The target was an Rrf2 family transcriptional regulator from Halobacteriovoraceae.

Target sequence: MKKNSRTSVAIHSVLHLSMMDRPVTSEELGQCQNTNPVMIRRILGDLKKAEIVDSEKGHGGGWILLKSPKAITFQDIFMALNDSLLPSPIELDEGENCLIMKEICSTMDEFLDEAEILLAKKLSKITIQSLINQIPKTN

Starting nanobody, numbered sequentially along the chain: QVQLQESGGGLVQPGGSLRLSCAASGDVDSINLMGWYRQSPGKQRELVATINSLGFALHVYSVKGRFTISRENAKNAWYLQMNSLKPEDTGVYYCHAVLYNAEESWGQGTQVTVSS

Predicted complex (target, then binder):
Amino acid sequence: MKKNSRTSVAIHSVLHLSMMDRPVTSEELGQCQNTNPVMIRRILGDLKKAEIVDSEKGHGGGWILLKSPKAITFQDIFMALNDSLLPSPIELDEGENCLIMKEICSTMDEFLDEAEILLAKKLSKITIQSLINQIPKTN
Amino acid sequence: QVQLQESGGGLVQPGGSLRLSCAASGDVDSINLMGWYRQSPGKQRELVATINSLGFALHVYSVKGRFTISRENAKNAWYLQMNSLKPEDTGVYYCHAVLYNAEESWGQGTQVTVSS
């Protein structure tokens, strides 16, 4: 993948943390993903706000998981990033009086809300543990 | 396994409010996603709102701004606050749980009737 989305970086990082029994630095997570450590810190900061991860300071510090991989879902990660699962709706300029444009925005909002709920439900059924279980073991 | 019990349904006038409650028992720590569904007479059961274990809530368009799903972790209880009720909100409301192992559990339902 040439560009890592915020969600792709978050999922990869959580998977990486789940496979280690020690804190992992933003630099290490960034190397594995070929991603700037500043971007890693930003994304994991959002996951920390949602209590999915925590950070430890000092020598030997870094990021750790706060929840078992069995209890971390794709929905948890998507929602913690505050990203829309779907494209942004058309926004009206202030002072917009065109009834047609207002109706378009309302219709798009309704459609996107329904689609977002369906997608969120499907994502709630995918755990980090299920990804771990899909990784082939090397002999 | 998880058992769900709804309460709080009843008869209310248009524009009124009700608060539904769902109490969970059994392996409640395995609950991943809680939802409220409703079934109007002669129609399929439909989703109303969901809330996950981290408190992220989503509501269908028809109830946004009027209904609020919430969770009280200390009581293993979930709620649906229903305001500005309309006759089309009439139906049987079911509490629904999806467990982390993808198993699902349903409550028995509670009747909500919005009528003059």

All structures and binding effects described here were predicted by computation, and none was measured.

The first step combined L33V, N52I, L54W and E104F, and the variant was predicted to perform far worse than the parent sequence, here the starting design. It could not be placed reliably on the target. In the parent, binder N52 had hydrogen-bonded to target D76, L54 had rested against target I52, K67 and D76, and E104 had formed a salt bridge with target K125. Losing polar partners may have hurt, but no single substitution could be blamed.

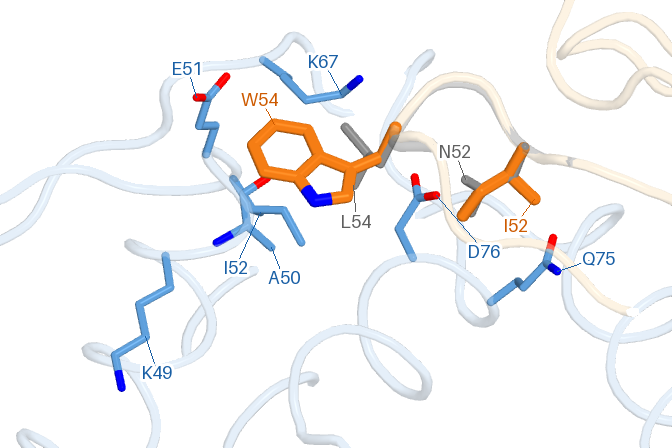
L54W and N52I, overlaid on the parent pose near target I52, K67, Q75 and D76, with old side chains gray, new ones orange and target residues blue. The close-ups each come from a single predicted structure, whose polar contacts are dashed; the discussion ignores those that don't recur across predictions.

With L54V alone, predicted affinity stood far below that of the parent sequence, and no dependable pose emerged. Valine is shorter than leucine and branches next to the backbone, so it probably could not reproduce this CDR2 residue's fit against target I52, K67 and D76.

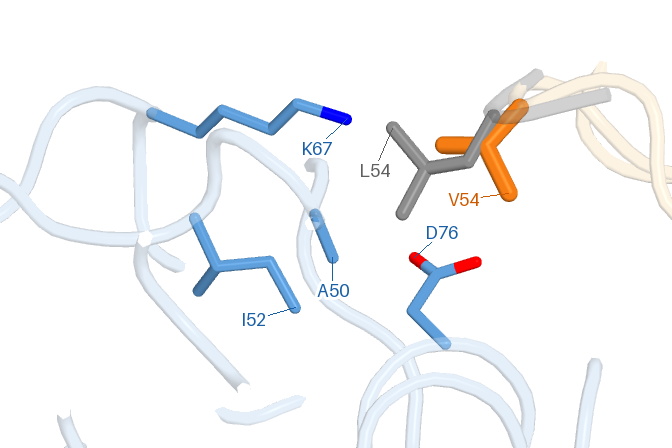
L54V beside target A50, I52, K67 and D76.

Modelled binding strength for H96Q seemed higher than for the parent sequence. The CDR3 histidine had made no steady contact, whereas glutamine, whose flexible amide can accept a hydrogen bond from lysine, formed one with target K121. Binder T50 also gained packing on target I117, and V98 and A102 on target K125, so the benefit may have been spread across the interface. H96Q was carried forward.

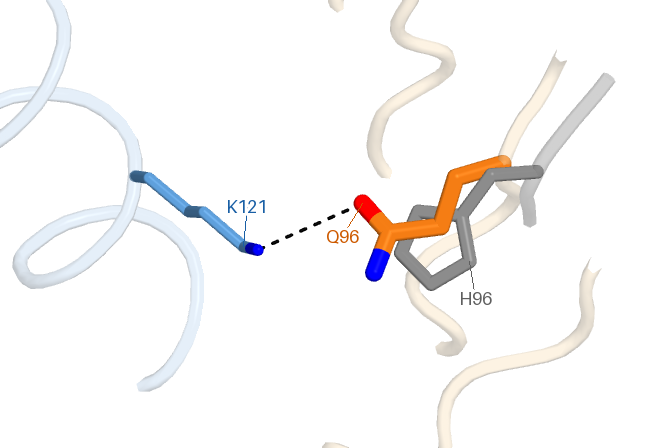
H96Q beside target K121.

The sequence containing V98P was predicted to bind far more loosely than its parent. The CDR3 valine had lain against target K125, but with proline the complex had no convincing arrangement. Proline restricts the backbone and removes an amide hydrogen, which may have distorted the loop.

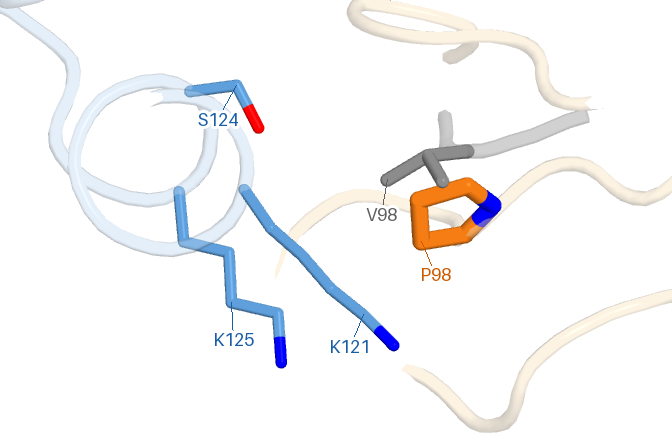
V98P near target K121, S124 and K125.

The H59A variant performed better than the parent sequence in the predictions. This CDR2 histidine had only grazed target I117, and alanine likewise only brushed target D113 and I117, while binder E104 gained packing on target K125. These contacts did not readily explain the gain, though a smaller side chain may have let its neighbours settle. H59A joined H96Q in the parent.

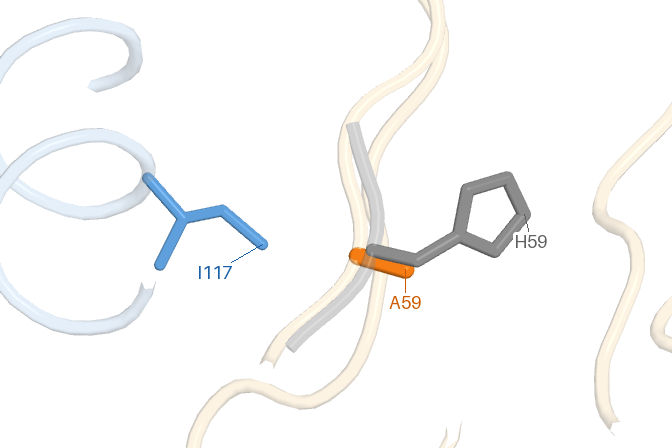
H59A near target I117.

Computed affinity after Y100E stood about level with that of the parent sequence. The CDR3 tyrosine had packed against target A71 and T73, whereas glutamate lay along target K70 and formed a salt bridge with it. Binder N32 moved its hydrogen bond from the backbone of target S124 to that of K70, and binder Q96 lost its bond to target K121. Gains and losses apparently cancelled, and the parent was kept.

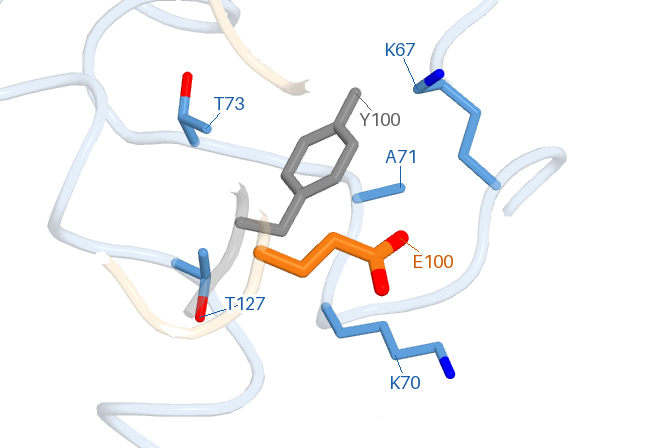
Y100E among target K70, A71 and T73.

Predicted binding strength for L33F also seemed level with the parent sequence. The CDR1 leucine had touched target K121 and S124, and the larger ring extended this patch to Q75 and A120. Binder N52 also gained a hydrogen bond to target Q75. There was evidently room for phenylalanine, but the wider contact brought no clear advantage, and it was not adopted at this step.

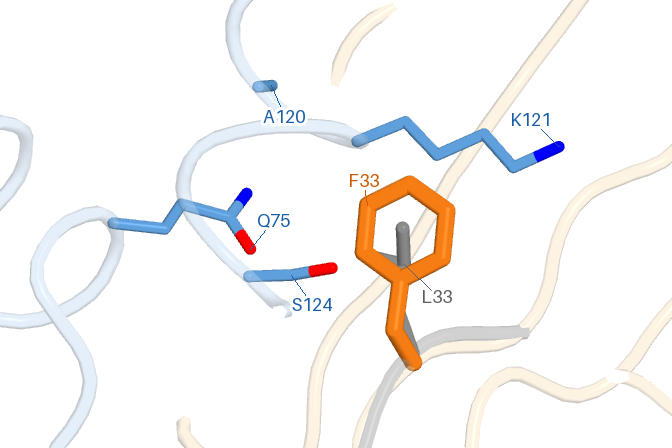
L33F beside target Q75, A120, K121 and S124.

The sequence containing A59F, Q96D, V98W and Y100F was expected to bind far more loosely than its parent. Binder F59 remained marginal, D96 no longer hydrogen-bonded to target K121, W98 still met target K125, and F100 kept target A71 but lost T73. Binder L33, T50 and L58 lost packing too. Added bulk may have disturbed the fit, although the effects could not be separated.

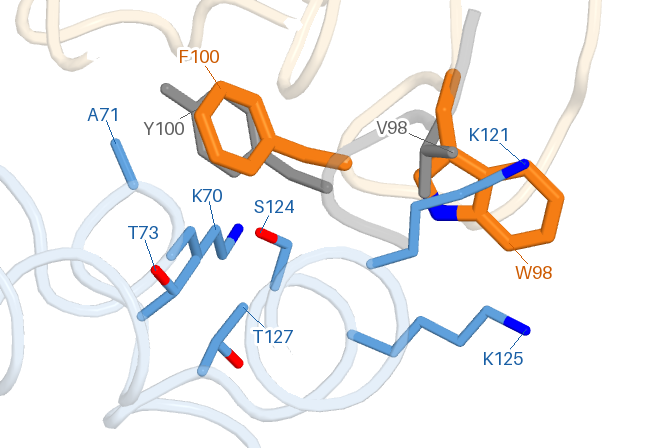
Y100F and V98W near target A71, T73, K121 and K125.

Against the target, T50W was predicted to perform far worse than the parent sequence. The small CDR2 threonine had sat against target I117, while tryptophan met K121 instead. Binder Y61 lost its hydrogen bond to target S106, and binder N52 and V60 lost packing on target Q75 and E114, respectively. Such scattered losses suggested that the large ring had wedged the surfaces apart.

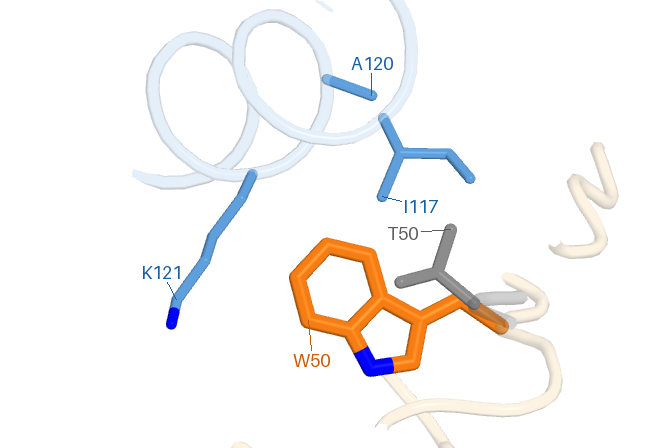
T50W beside target I117, A120 and K121.

After N32Y, N52R, L54F and F56L together, modelled affinity stood far below that of the parent sequence, with no trustworthy binding geometry. The two binder asparagines had hydrogen-bonded to the target's S124 backbone and D76, and binder F56 had covered target M79 and A80. Arginine might seem a natural partner for D76, but enlarging several nearby side chains may have crowded the site. The individual contributions remained unknown.

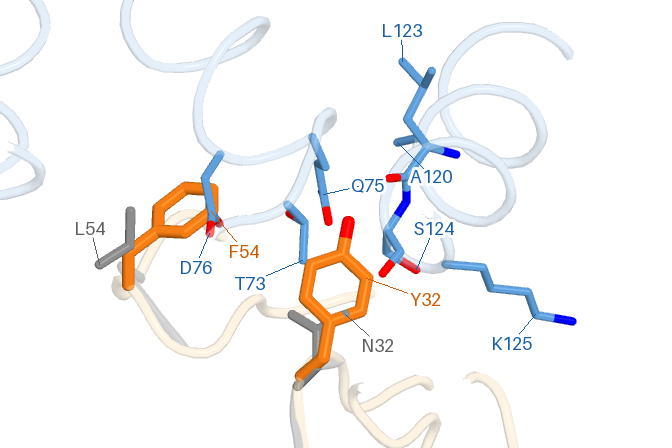
L54F and N32Y, overlaid on the parent pose near target T73, Q75, D76 and S124.

For L54F alone, computed binding strength seemed lower than for the parent sequence. Phenylalanine reached the same target residues as leucine, I52, K67 and D76. Elsewhere, binder N52 traded packing on target Q75 for a hydrogen bond, L47 gained packing on target K121, and K64 lost packing on target D113. Taken with L54V, this suggested that the site suited leucine's particular shape, and that hydrophobicity alone was not enough.

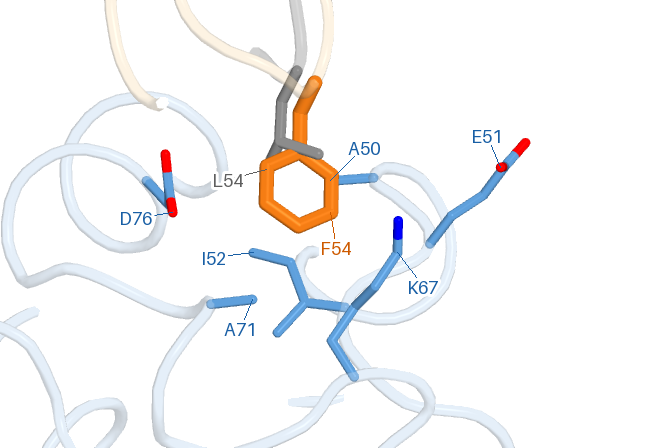
L54F beside target I52, K67 and D76.

The sequence containing A59I was predicted to bind far more loosely than its parent. Isoleucine, like alanine, hardly reached target I117, yet binder L47 and T50 both lost their packing on that residue, and L33 lost target S124. Since histidine had also fared worse than alanine, position 59 probably needed to stay small so that its neighbours could reach the target.

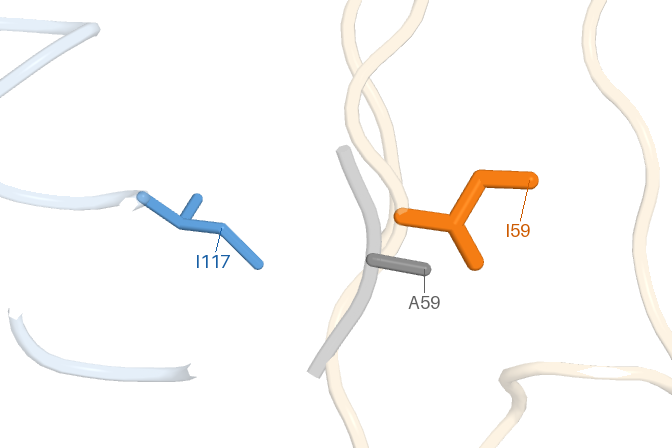
A59I near target I117.

A variant combining L33F, F56S, V98I and Y100E performed better than the parent sequence in the modelling. Binder F33 again spanned target Q75, A120, K121 and S124, and E100 again paired with target K70. Binder I98 added target K121 and S124 to valine's contact with K125, while S56 kept target M79 but gave up A80. As with Y100E alone, binder N32 switched to the target's K70 backbone and Q96 lost its hydrogen bond.

Because L33F and Y100E had each been about neutral, the gain could have come from F56S, V98I or the combination. All four were carried forward.

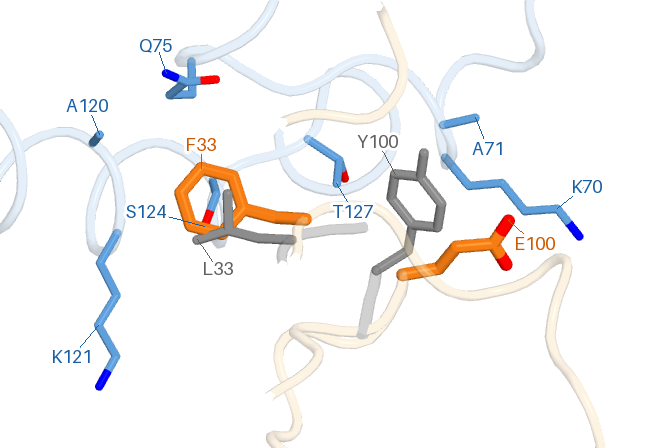
L33F and Y100E among target K70, Q75, A120, K121 and S124.

Predicted affinity after S53Y stood below that of the new parent sequence. The CDR2 serine had made only glancing contacts, whereas tyrosine hydrogen-bonded to the backbone of target A50 and packed against target K67 and D76. However, binder L54 lost those same two partners while gaining target A50, and binder F33 lost target Q75. The tyrosine appeared to have made its contacts by displacing a well-fitted neighbour.

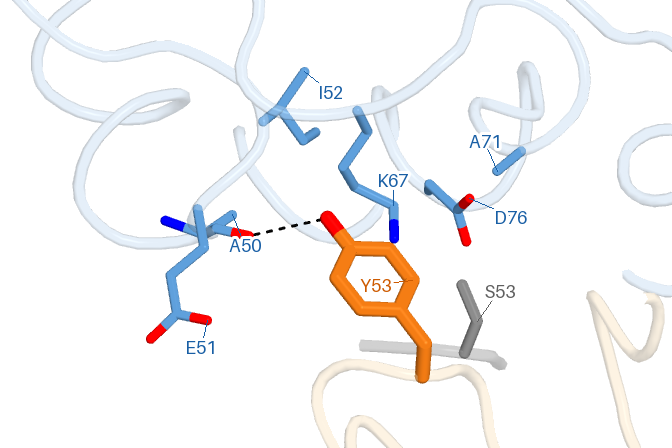
S53Y beside target A50, K67 and D76.

Modelled binding strength for N32H seemed lower than for the parent sequence. Like asparagine, histidine at this CDR1 position hydrogen-bonded to the backbone of target K70 and packed against target T73. The unchanged contacts left the decline unexplained, and asparagine stayed.

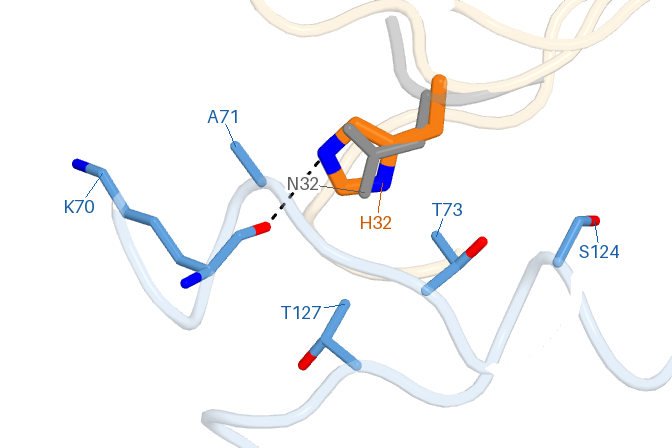
N32H beside target K70 and T73.

The sequence containing F33I was expected to bind far more loosely than its parent, and its position on the target became uncertain. Phenylalanine had covered target Q75, A120, K121 and S124. Leucine had served about as well earlier, so losing the ring was an unlikely explanation by itself. Isoleucine's branch next to the backbone was a more plausible cause, consistent with, though not proven by, the earlier variant containing L33V.

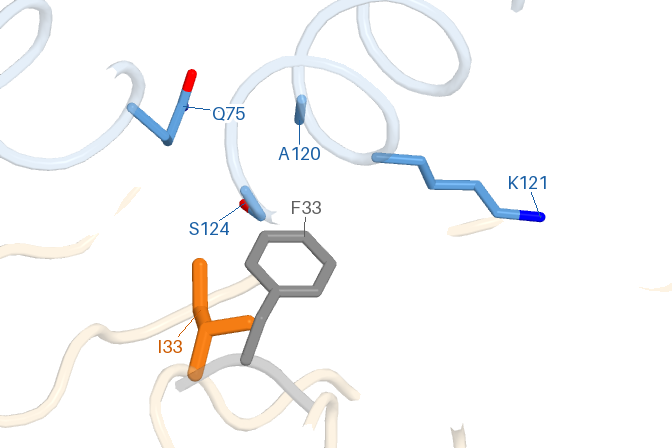
F33I near target Q75, A120, K121 and S124.

The best design overall carried L33F, F56S, H59A, H96Q, V98I and Y100E. It had a confidently modelled interface and was predicted to bind far better than the starting nanobody.

Final sequence: QVQLQESGGGLVQPGGSLRLSCAASGDVDSINFMGWYRQSPGKQRELVATINSLGSALAVYSVKGRFTISRENAKNAWYLQMNSLKPEDTGVYYCQAILENAEESWGQGTQVTVSS

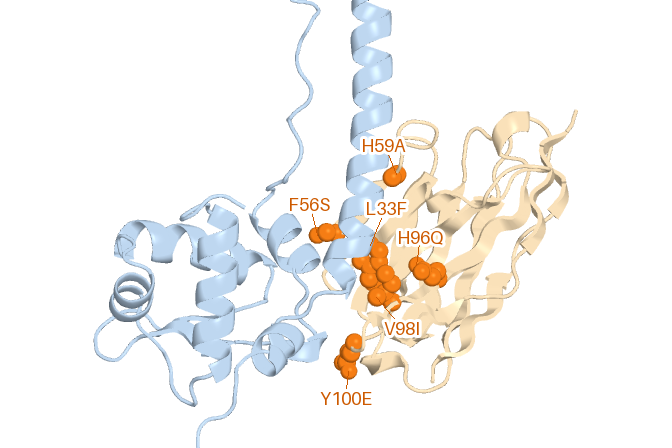
The final complex, with the target pale blue, the binder pale orange and side chains that differ from the start as orange spheres.

The predictions favored closely fitted nonpolar side chains along the target's helical surface. Binder L47, T50 and V60 surrounded target I117, while F33 and I98 lay against target K121 and S124. Position 33 accepted phenylalanine or leucine, and position 98 valine or isoleucine. Leucine was the preferred residue at binder position 54, against target I52, K67 and D76, and serine at 56 was enough to keep contact with target M79.

Polar partners completed the favored interface. Binder E100 paired with target K70, E104 with target K121 and K125, and K64 with target D113. Hydrogen bonds ran from binder N32 to the target's K70 backbone, Y37 to K121, N52 to Q75 and D76, and Y61 to S106, though most were never tested individually. Glutamine was preferred to histidine at binder position 96, even though its bond to target K121 did not persist.

The predictions favored keeping binder positions 50, 53 and 59 small, and avoiding proline at 98, histidine at 32, isoleucine at 33, and valine or phenylalanine at 54. Extra contacts were no guarantee of stronger predicted binding, particularly when they cost a neighbouring residue its fit.